Designing a nanobody against an NADPH-dependent FMN reductase

A tryptophan on a beta strand is the landmark of this site on a gammaproteobacterial NADPH-dependent FMN reductase, with a helix and loops alongside. All structures and outcomes here are model predictions, untested by experiment.

Target sequence: MKKANVVCISGSLRSHSNSQAILNSVIELLPANTSAWQLSIGDYPLYNVDEEQALVPHSVQNDRDRISASDAVIIVTAEYNHGIPGALKNALDWYSRPVHQSCMKDKPVFFITQSSGALGGVRAQHHLRENLASMLCILPPLAEIAVTHVETKISNSRLVDSASLSFISHQLNEFLLITQQVMHV

Starting nanobody: QVQLVESGGGLVQAGGSLRLSCAASGRTSSIRVSGWFRQAPGKEREFVAVVLLSDDSTDYAHSVKGRFTISRDNAKNTVYLQMNSLKPEDTAVYYCAVRIMEGNYVSPYYWGQGTQVTVSS

The predicted pose of the binder on its target:
């Protein structure tokens, strides 16, 4: 596999979140030639078209630039109130501009949802897919990854469930392979 | 920024043992993952073993599990690969590798120069 650079986002702001734990394991599963950059989305101001037209916050612009330069984006998120967390939605609002010319346009995106319950955040999956599609992201036809009963699968800030890790590893490798084929055409 | 030097390779008969060493120098405090890979002639480099600095957890390729043990000595910034019950198919150049973490950045693996292991039948 050729050298790649991915940008990683946890959708949860709380310290020691389950989303960050899964993301830590995903980063450790990356191919040997792949680097990662983890974004911190919690300090973005709420999206405001007046600020976007005047002067985009420095933290937002830097992260847009990192996304633009990356080969792919990886997102791990919880489900809050039947959707994606507000902080993640706010970050995506910032990344979605300018319309049809954003840092997310044509960007391959790999995403995982998680929950403590039996559904693993499937509602957040639907909402996230809709947001990403509207920003013209590349969403390869891969199996959905929803980590159920997540607290039983995490130890030492890592996903430790062998079945989940094996499935995620397989899907991640397929995603990165597709990503490299797209970038070389 | 990080330099890796492997040692301990050589010629050994099947069923024998070797211990590989990898000394790290430079920005060793940024190392978060240490591991071993190997490359046989005409083949791609393959994963062998890894140890995570954070909790000393380890993982192994299926082909070496139960025969190889990765360990580390923090005082010497050195990682080891104990290779027991060696087989001819273990013949390869063995590479030490590390990932570093600086702030939000996680690097690709940095590589050592490699050390040759040859297992004769």
């Amino acid at each position: 596999m050729k050298k790649a650079n991915v940008v990683c986002i946890s959708g949860s702001l709380r310290s020691h979140s389950n989303s960050q734990a899964i993301l830590n394991s995903v980063i450790e599963l990356l191919p040997a030639n792949t680097s990662a950059w983890q974004l911190s989305i919690g300090d973005y101001p709420l999206y405001n078209v007046d600020e976007e037209q005047a002067l985009v916050p420095h933290s937002v612009q830097n992260d847009r630039d990192r996304i633009s330069a990356s080969d792919a984006v990886i997102i791990v998120t919880a489900e809050y109130n039947h959707g994606i967390p507000g902080a993640l939605k706010n970050a995506l609002d910032w990344y979605s501009r300018p319309v049809h010319q954003s840092c997310m346009k044509d960007k391959p995106v790999f995403f995982i949802t998680q929950s403590s319950g039996a559904l693993g955040g499937v509602r957040a999956q639907h909402h996230l897919r809709e947001n990403l599609a509207s920003m013209l992201c590349i969403l390869p036809p891969l199996a959905e990854i929803a980590v159920t009963h997540v607290e039983t699968k995490i130890s030492n800030s890592r996903l430790v469930d062998s079945a989940s890790l094996s499935f995620i590893s397989h899907q991640l490798n397929e995603f990165l392979l597709i990503t490299q084929q797209v970038m070389h055409v | 920024q990080v330099q890796l030097v492997e040692s301990g390779g050589g010629l050994v008969q099947a069923g024998g043992s070797l211990r590989l060493s990898c000394a790290a120098s430079g920005r060793t405090s940024s190392i978060r993952v240490s591991g071993w890979f190997r490359q046989a002639p005409g083949k791609e480099r393959e994963f062998v073993a890894v140890v995570l600095l954070s909790d000393d957890s380890t993982d192994y390729a299926h082909s070496v599990k139960g025969r190889f043990t990765i360990s580390r000595d923090n005082a010497k910034n050195t990682v080891y690969l104990q290779m027991n019950s060696l087989k001819p198919e273990d013949t390869a150049v063995y590479y030490c590798a590390v990932r570093i973490m600086e702030g939000n950045y996680v690097s690709p693996y940095y590589w050592g120069q490699g050390t040759q292991v040859t297992v004769s039948s």

Numbering runs sequentially along each chain, without an antibody scheme. At the start, the binder's CDR3 lies along the target strand from T34 to Q38, which includes W37. Framework residues F37 and W111 rest against target A32, and CDR2 reaches the helix at target E28. Each step makes changes to the template, the best binder so far, and is compared with it.

1. Q: Does R99F weaken the binder's hold on the target? A: Yes, the predicted hold is far weaker. In CDR3, R99 hydrogen-bonds to the backbone of target L30, P31 and T34. Phenylalanine has no side-chain donor to replace those bonds, which probably explains why the variant cannot be placed reliably.

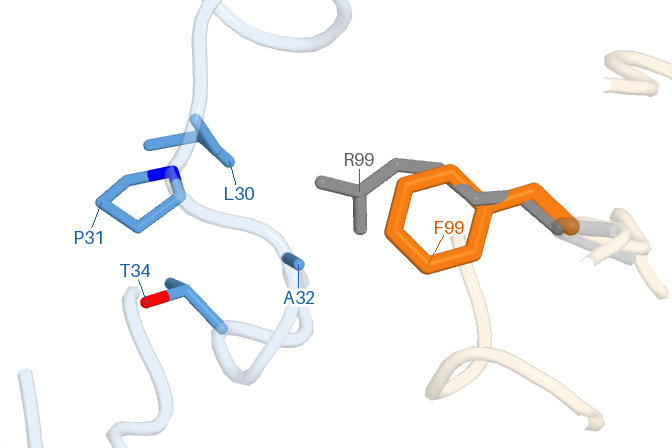
R99F laid onto the earlier pose near target L30, P31, A32 and T34, with the old side chain gray, the new one orange and the target's residues blue. These views use one predicted model apiece and draw its polar contacts as dashes; the text counts only contacts that most of the models share.

2. Q: How does Y105F+V106I alter recognition of the target? A: Predicted recognition worsens greatly. In CDR3, Y105 lies against target S35 and W37, while V106 touches target I27 and pairs its backbone with target A36. Losing a hydroxyl and adding a carbon leaves the binding position uncertain. The fit may be exacting, but neither change is tested alone.

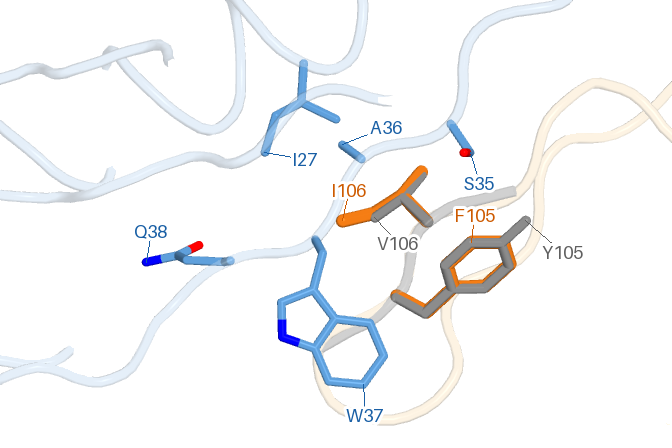
Y105F+V106I beside target I27 and S35 to Q38.

3. Q: Tighter or looser binding after R99Y+Y109N? A: Much looser, as modelled, with no dependable placement. Tyrosine is unlikely to reproduce arginine's spread of hydrogen bonds. Further along CDR3, Y109 rests against target A32 and shares a backbone bond with it, and asparagine offers less surface. Either loss could matter.

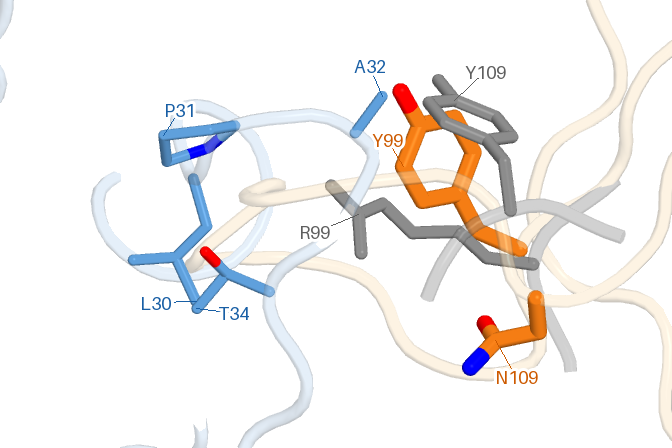
R99Y+Y109N laid onto the earlier pose near target L30, P31, A32 and T34.

4. Q: Does L52M+S107N reduce the binder's grip? A: Yes, the computed grip is greatly reduced. L52 in CDR2 leans on target E28, and S107 in CDR3 only grazes target T34 and S35. Both replacements reach further, but without a trustworthy pose, neither can be singled out.

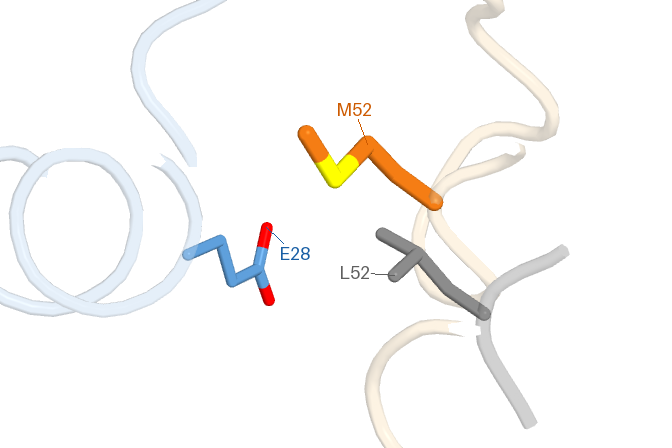
L52M beside target E28.

5. Q: What does S107R do to recognition? A: Recognition is predicted to be far worse, and the binder's position becomes unclear. Serine makes little contact with target T34 and S35, yet it sits amid the CDR3 stretch that follows the strand. A long, charged side chain may crowd that stretch or alter its shape.

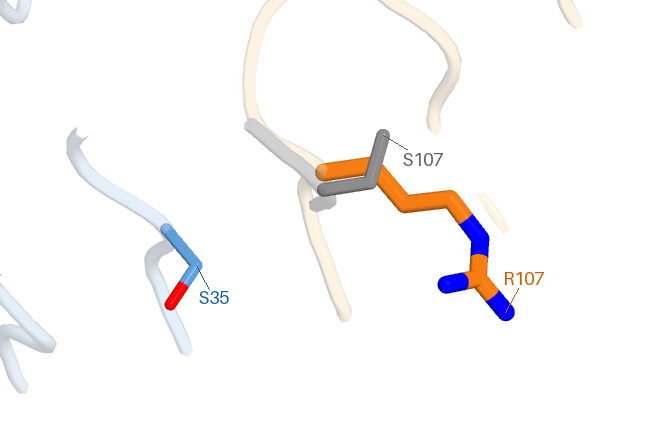
S107R beside target S35.

6. Q: Is binding tighter or looser with Y105M+Y109W? A: Far looser, by prediction. Flexible methionine replaces the ring against target S35 and W37, and a larger ring replaces the one against target A32. No convincing arrangement emerges, suggesting that hydrophobic character alone is insufficient at one or both positions.

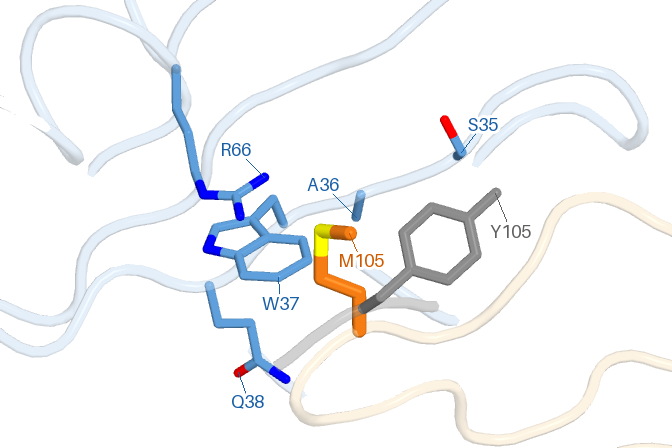
Y105M laid onto the earlier pose near target S35 to Q38 and R66.

7. Q: Does N104L weaken the hold? A: Yes, the modelled hold weakens greatly, and the pose becomes unreliable. N104 in CDR3 nestles against target W37 and Q38, pairs backbones with Q38 and makes a further hydrogen bond to the Q38 backbone. Leucine is similar in size but lacks the amide, so polarity probably matters here.

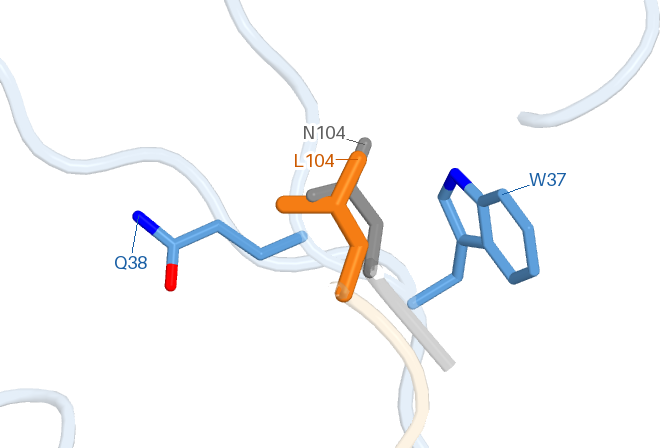
N104L beside target W37 and Q38.

8. Q: How does N104V+S107Y affect recognition? A: Computed recognition falls sharply, with no clear placement. Valine also lacks an amide for target Q38, and tyrosine adds bulk near target T34 and S35. Both echo earlier single changes, but their shares cannot be separated. The starting design remains the template.

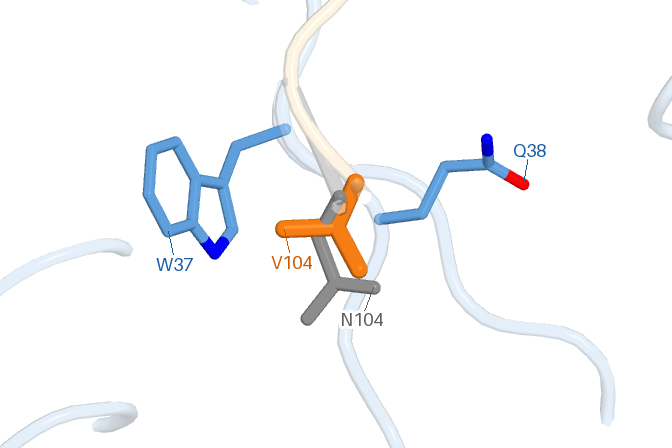
N104V beside target W37 and Q38.

9. Q: Tighter or looser after M101Q? A: Tighter, according to the prediction. This CDR3 position only brushes target Q38, both before and after, so the contacts do not explain the gain. A polar amide may simply suit the rim of the interface better than methionine does. M101Q enters the template.

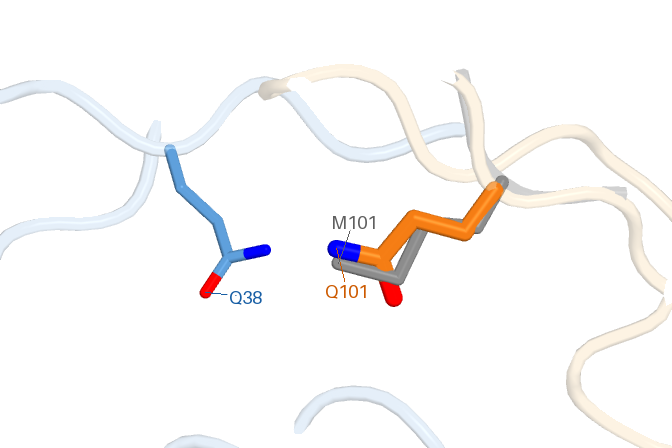
M101Q beside target Q38.

10. Q: Does S34A reduce the hold? A: No, the predicted hold is about the same. Neither serine nor alanine at this CDR1 position makes lasting contact with the target, so the hydroxyl appears dispensable. The template keeps S34.

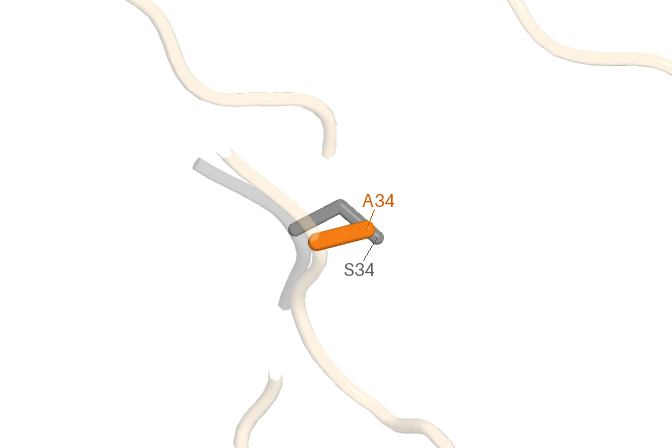
S34A, with no target residue near enough to be drawn.

11. Q: How does L52R+I100L alter recognition? A: Modelled recognition improves. In the template, L52 lies against target E28 and R158. Arginine keeps both contacts and adds a salt bridge to E28, though it brings like charge close to R158. The binder's D55 also gains a salt bridge to target R158. CDR3 position 100 stays off the target with either side chain. The new charge pairs are the likely reason, although the two changes are not separated here. Both are carried forward.

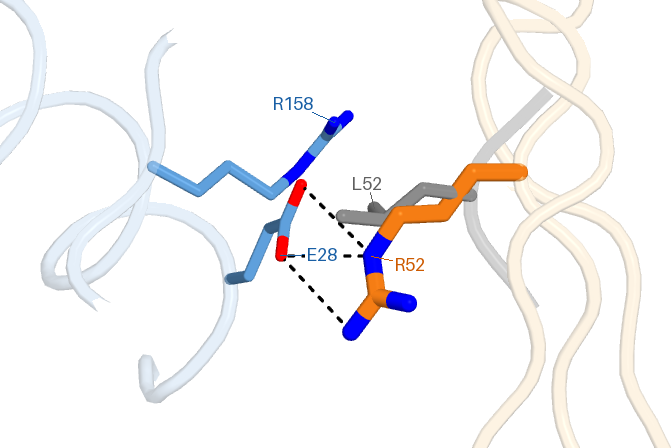
L52R beside target E28 and R158.

12. Q: Is binding tighter or looser after R32L+R52N? A: Looser, as computed. In CDR1, R32 skims target N24, I27 and E28, whereas leucine makes no persistent contact. N52 still touches target R158 but trades the salt bridge with target E28 for a neutral hydrogen bond. That trade plausibly costs something, though the pairing leaves the cause open.

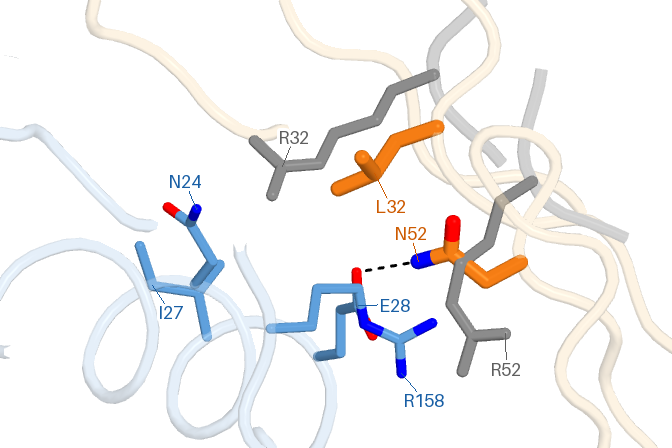
R32L+R52N near target N24, I27, E28 and R158.

13. Q: Does R32L+V33L weaken the hold? A: No, the predicted hold becomes firmer. Position 32 again loses its faint contacts, but next to it in CDR1, L33 reaches target E28, which valine did not. The longer side chain may help enclose the glutamate that the binder's R52 pairs with. Both changes join the template, and their success makes R52N the likelier cause of the loss in step 12.

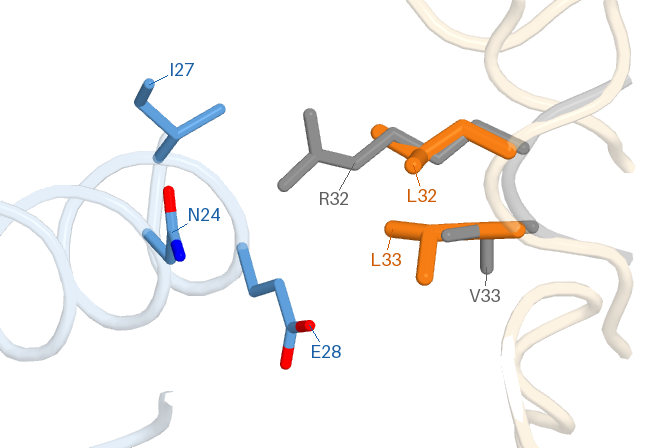
R32L+V33L near target N24, I27 and E28.

14. Q: What does R52L+Q101K do to recognition? A: Predicted recognition becomes far worse. L52 touches target R158 but loses target E28, salt bridge included, and K101 gives up the slight contact with target Q38. The binder's D55 newly meets target N156, evidently without making up the difference. The missing charge pair is the leading suspect, though lysine may contribute.

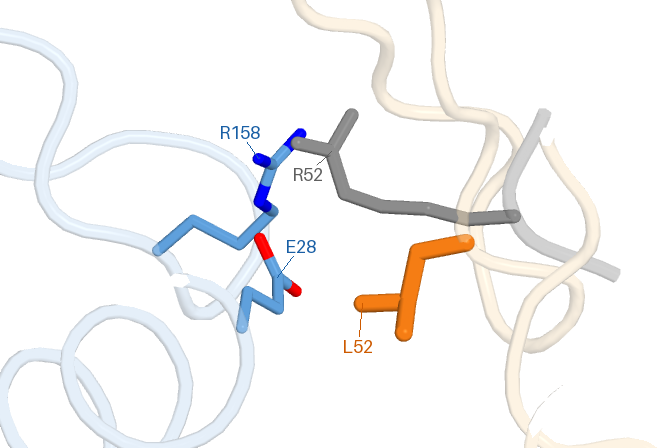
R52L beside target E28 and R158.

15. Q: Tighter or looser with L33V+R52L? A: Much looser, as modelled. Both positions return to their starting residues. V33 no longer reaches target E28, and L52 touches target E28 and R158 without a salt bridge. In CDR2, D55 loses its salt bridge and S57 its hydrogen bond, both to target R158, suggesting that these contacts work as a network.

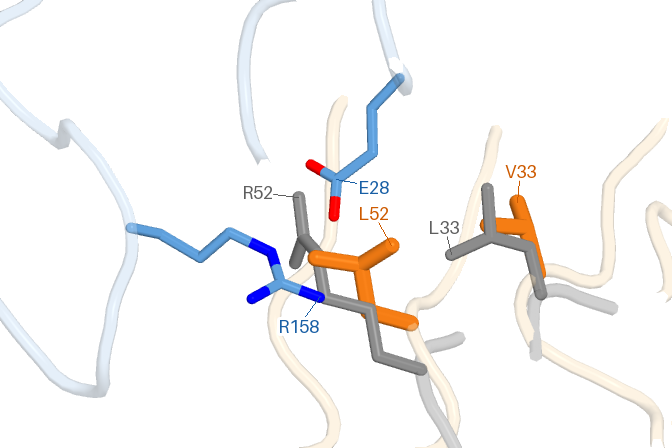
L33V+R52L near target E28 and R158.

16. Q: Does D55T+N104K reduce the grip? A: Yes, the computed grip is reduced. Neutral T55 rests against target N156 instead of forming a salt bridge with target R158, and the binder's S57 also lets go of R158. K104 keeps the packing against target W37 and Q38 and the backbone pairing, but lacks asparagine's extra hydrogen bond. Either end of the interface could account for the drop.

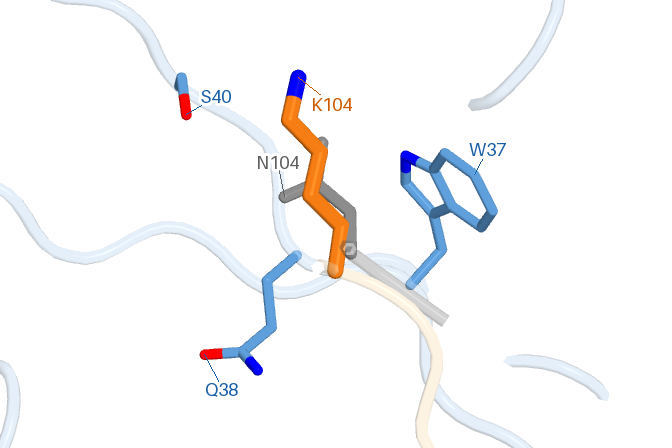
N104K beside target W37, Q38 and S40.

17. Q: How does R52W+N104F affect recognition? A: Recognition is predicted to worsen greatly. W52 touches target N24, E28 and R158 and hydrogen-bonds to E28, but cannot form a salt bridge. F104 keeps the backbone pairing and lies against target Q38 and S40, losing target W37 and the extra hydrogen bond. The binder's V50 and S57 gain contacts with target E28 and N156 respectively, while its L33 and V106 lose target E28 and I27. The bulky rings seem to shift the fit.

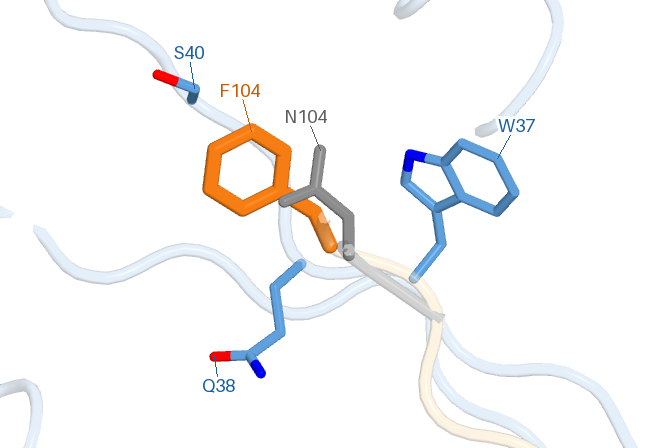
N104F beside target W37, Q38 and S40.

18. Q: Is binding tighter or looser after R52Y? A: Far looser, by prediction. Tyrosine stays against target R158 but loses both the packing and the salt bridge with target E28, and the binder's L33 slips off E28 too. This lone change is the clearest evidence that R52 matters, probably by anchoring the binder to the glutamate.

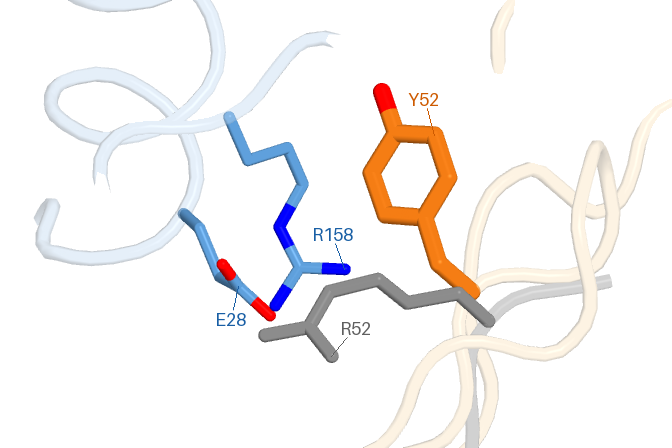
R52Y beside target E28 and R158.

The best design overall is the template from step 13, carrying R32L+V33L+L52R+I100L+M101Q. It is predicted to bind far better than the start, and its interface is modelled with confidence.

Final nanobody: QVQLVESGGGLVQAGGSLRLSCAASGRTSSILLSGWFRQAPGKEREFVAVVRLSDDSTDYAHSVKGRFTISRDNAKNTVYLQMNSLKPEDTAVYYCAVRLQEGNYVSPYYWGQGTQVTVSS

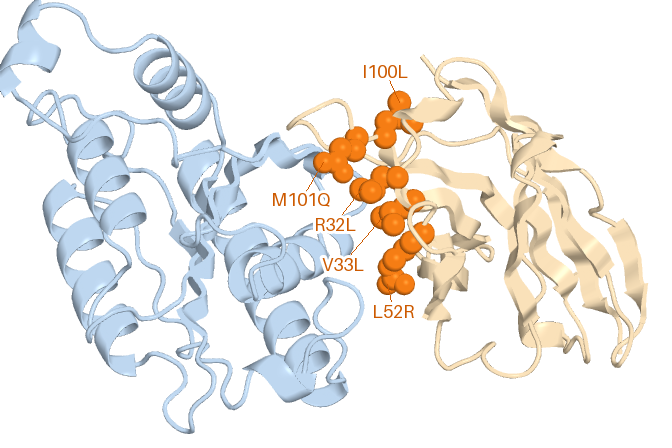
The whole final complex, with the target pale blue, the binder pale orange and the side chains that differ from the start as orange spheres.

What does this target want? Along its strand and adjoining loop, the predictions favor preserving the binder's CDR3 contacts. R99 supplies hydrogen bonds to the backbone of target L30, P31 and T34, and N104 offers a compact amide at target Q38. Y105, V106, P108 and Y109 provide close packing and backbone pairing, though these positions were changed only in combination or not at all. Position 107 appears best kept small, and glutamine is favored at 101.

Around the helix, the predictions favor complementary charges: binder R52 for target E28, with L33 packed alongside, and acidic binder D55, supported by S57, for target R158. They argue against uncharged residues at binder position 52, aromatic rings at 99, hydrophobic residues at 104 and extra bulk at 107.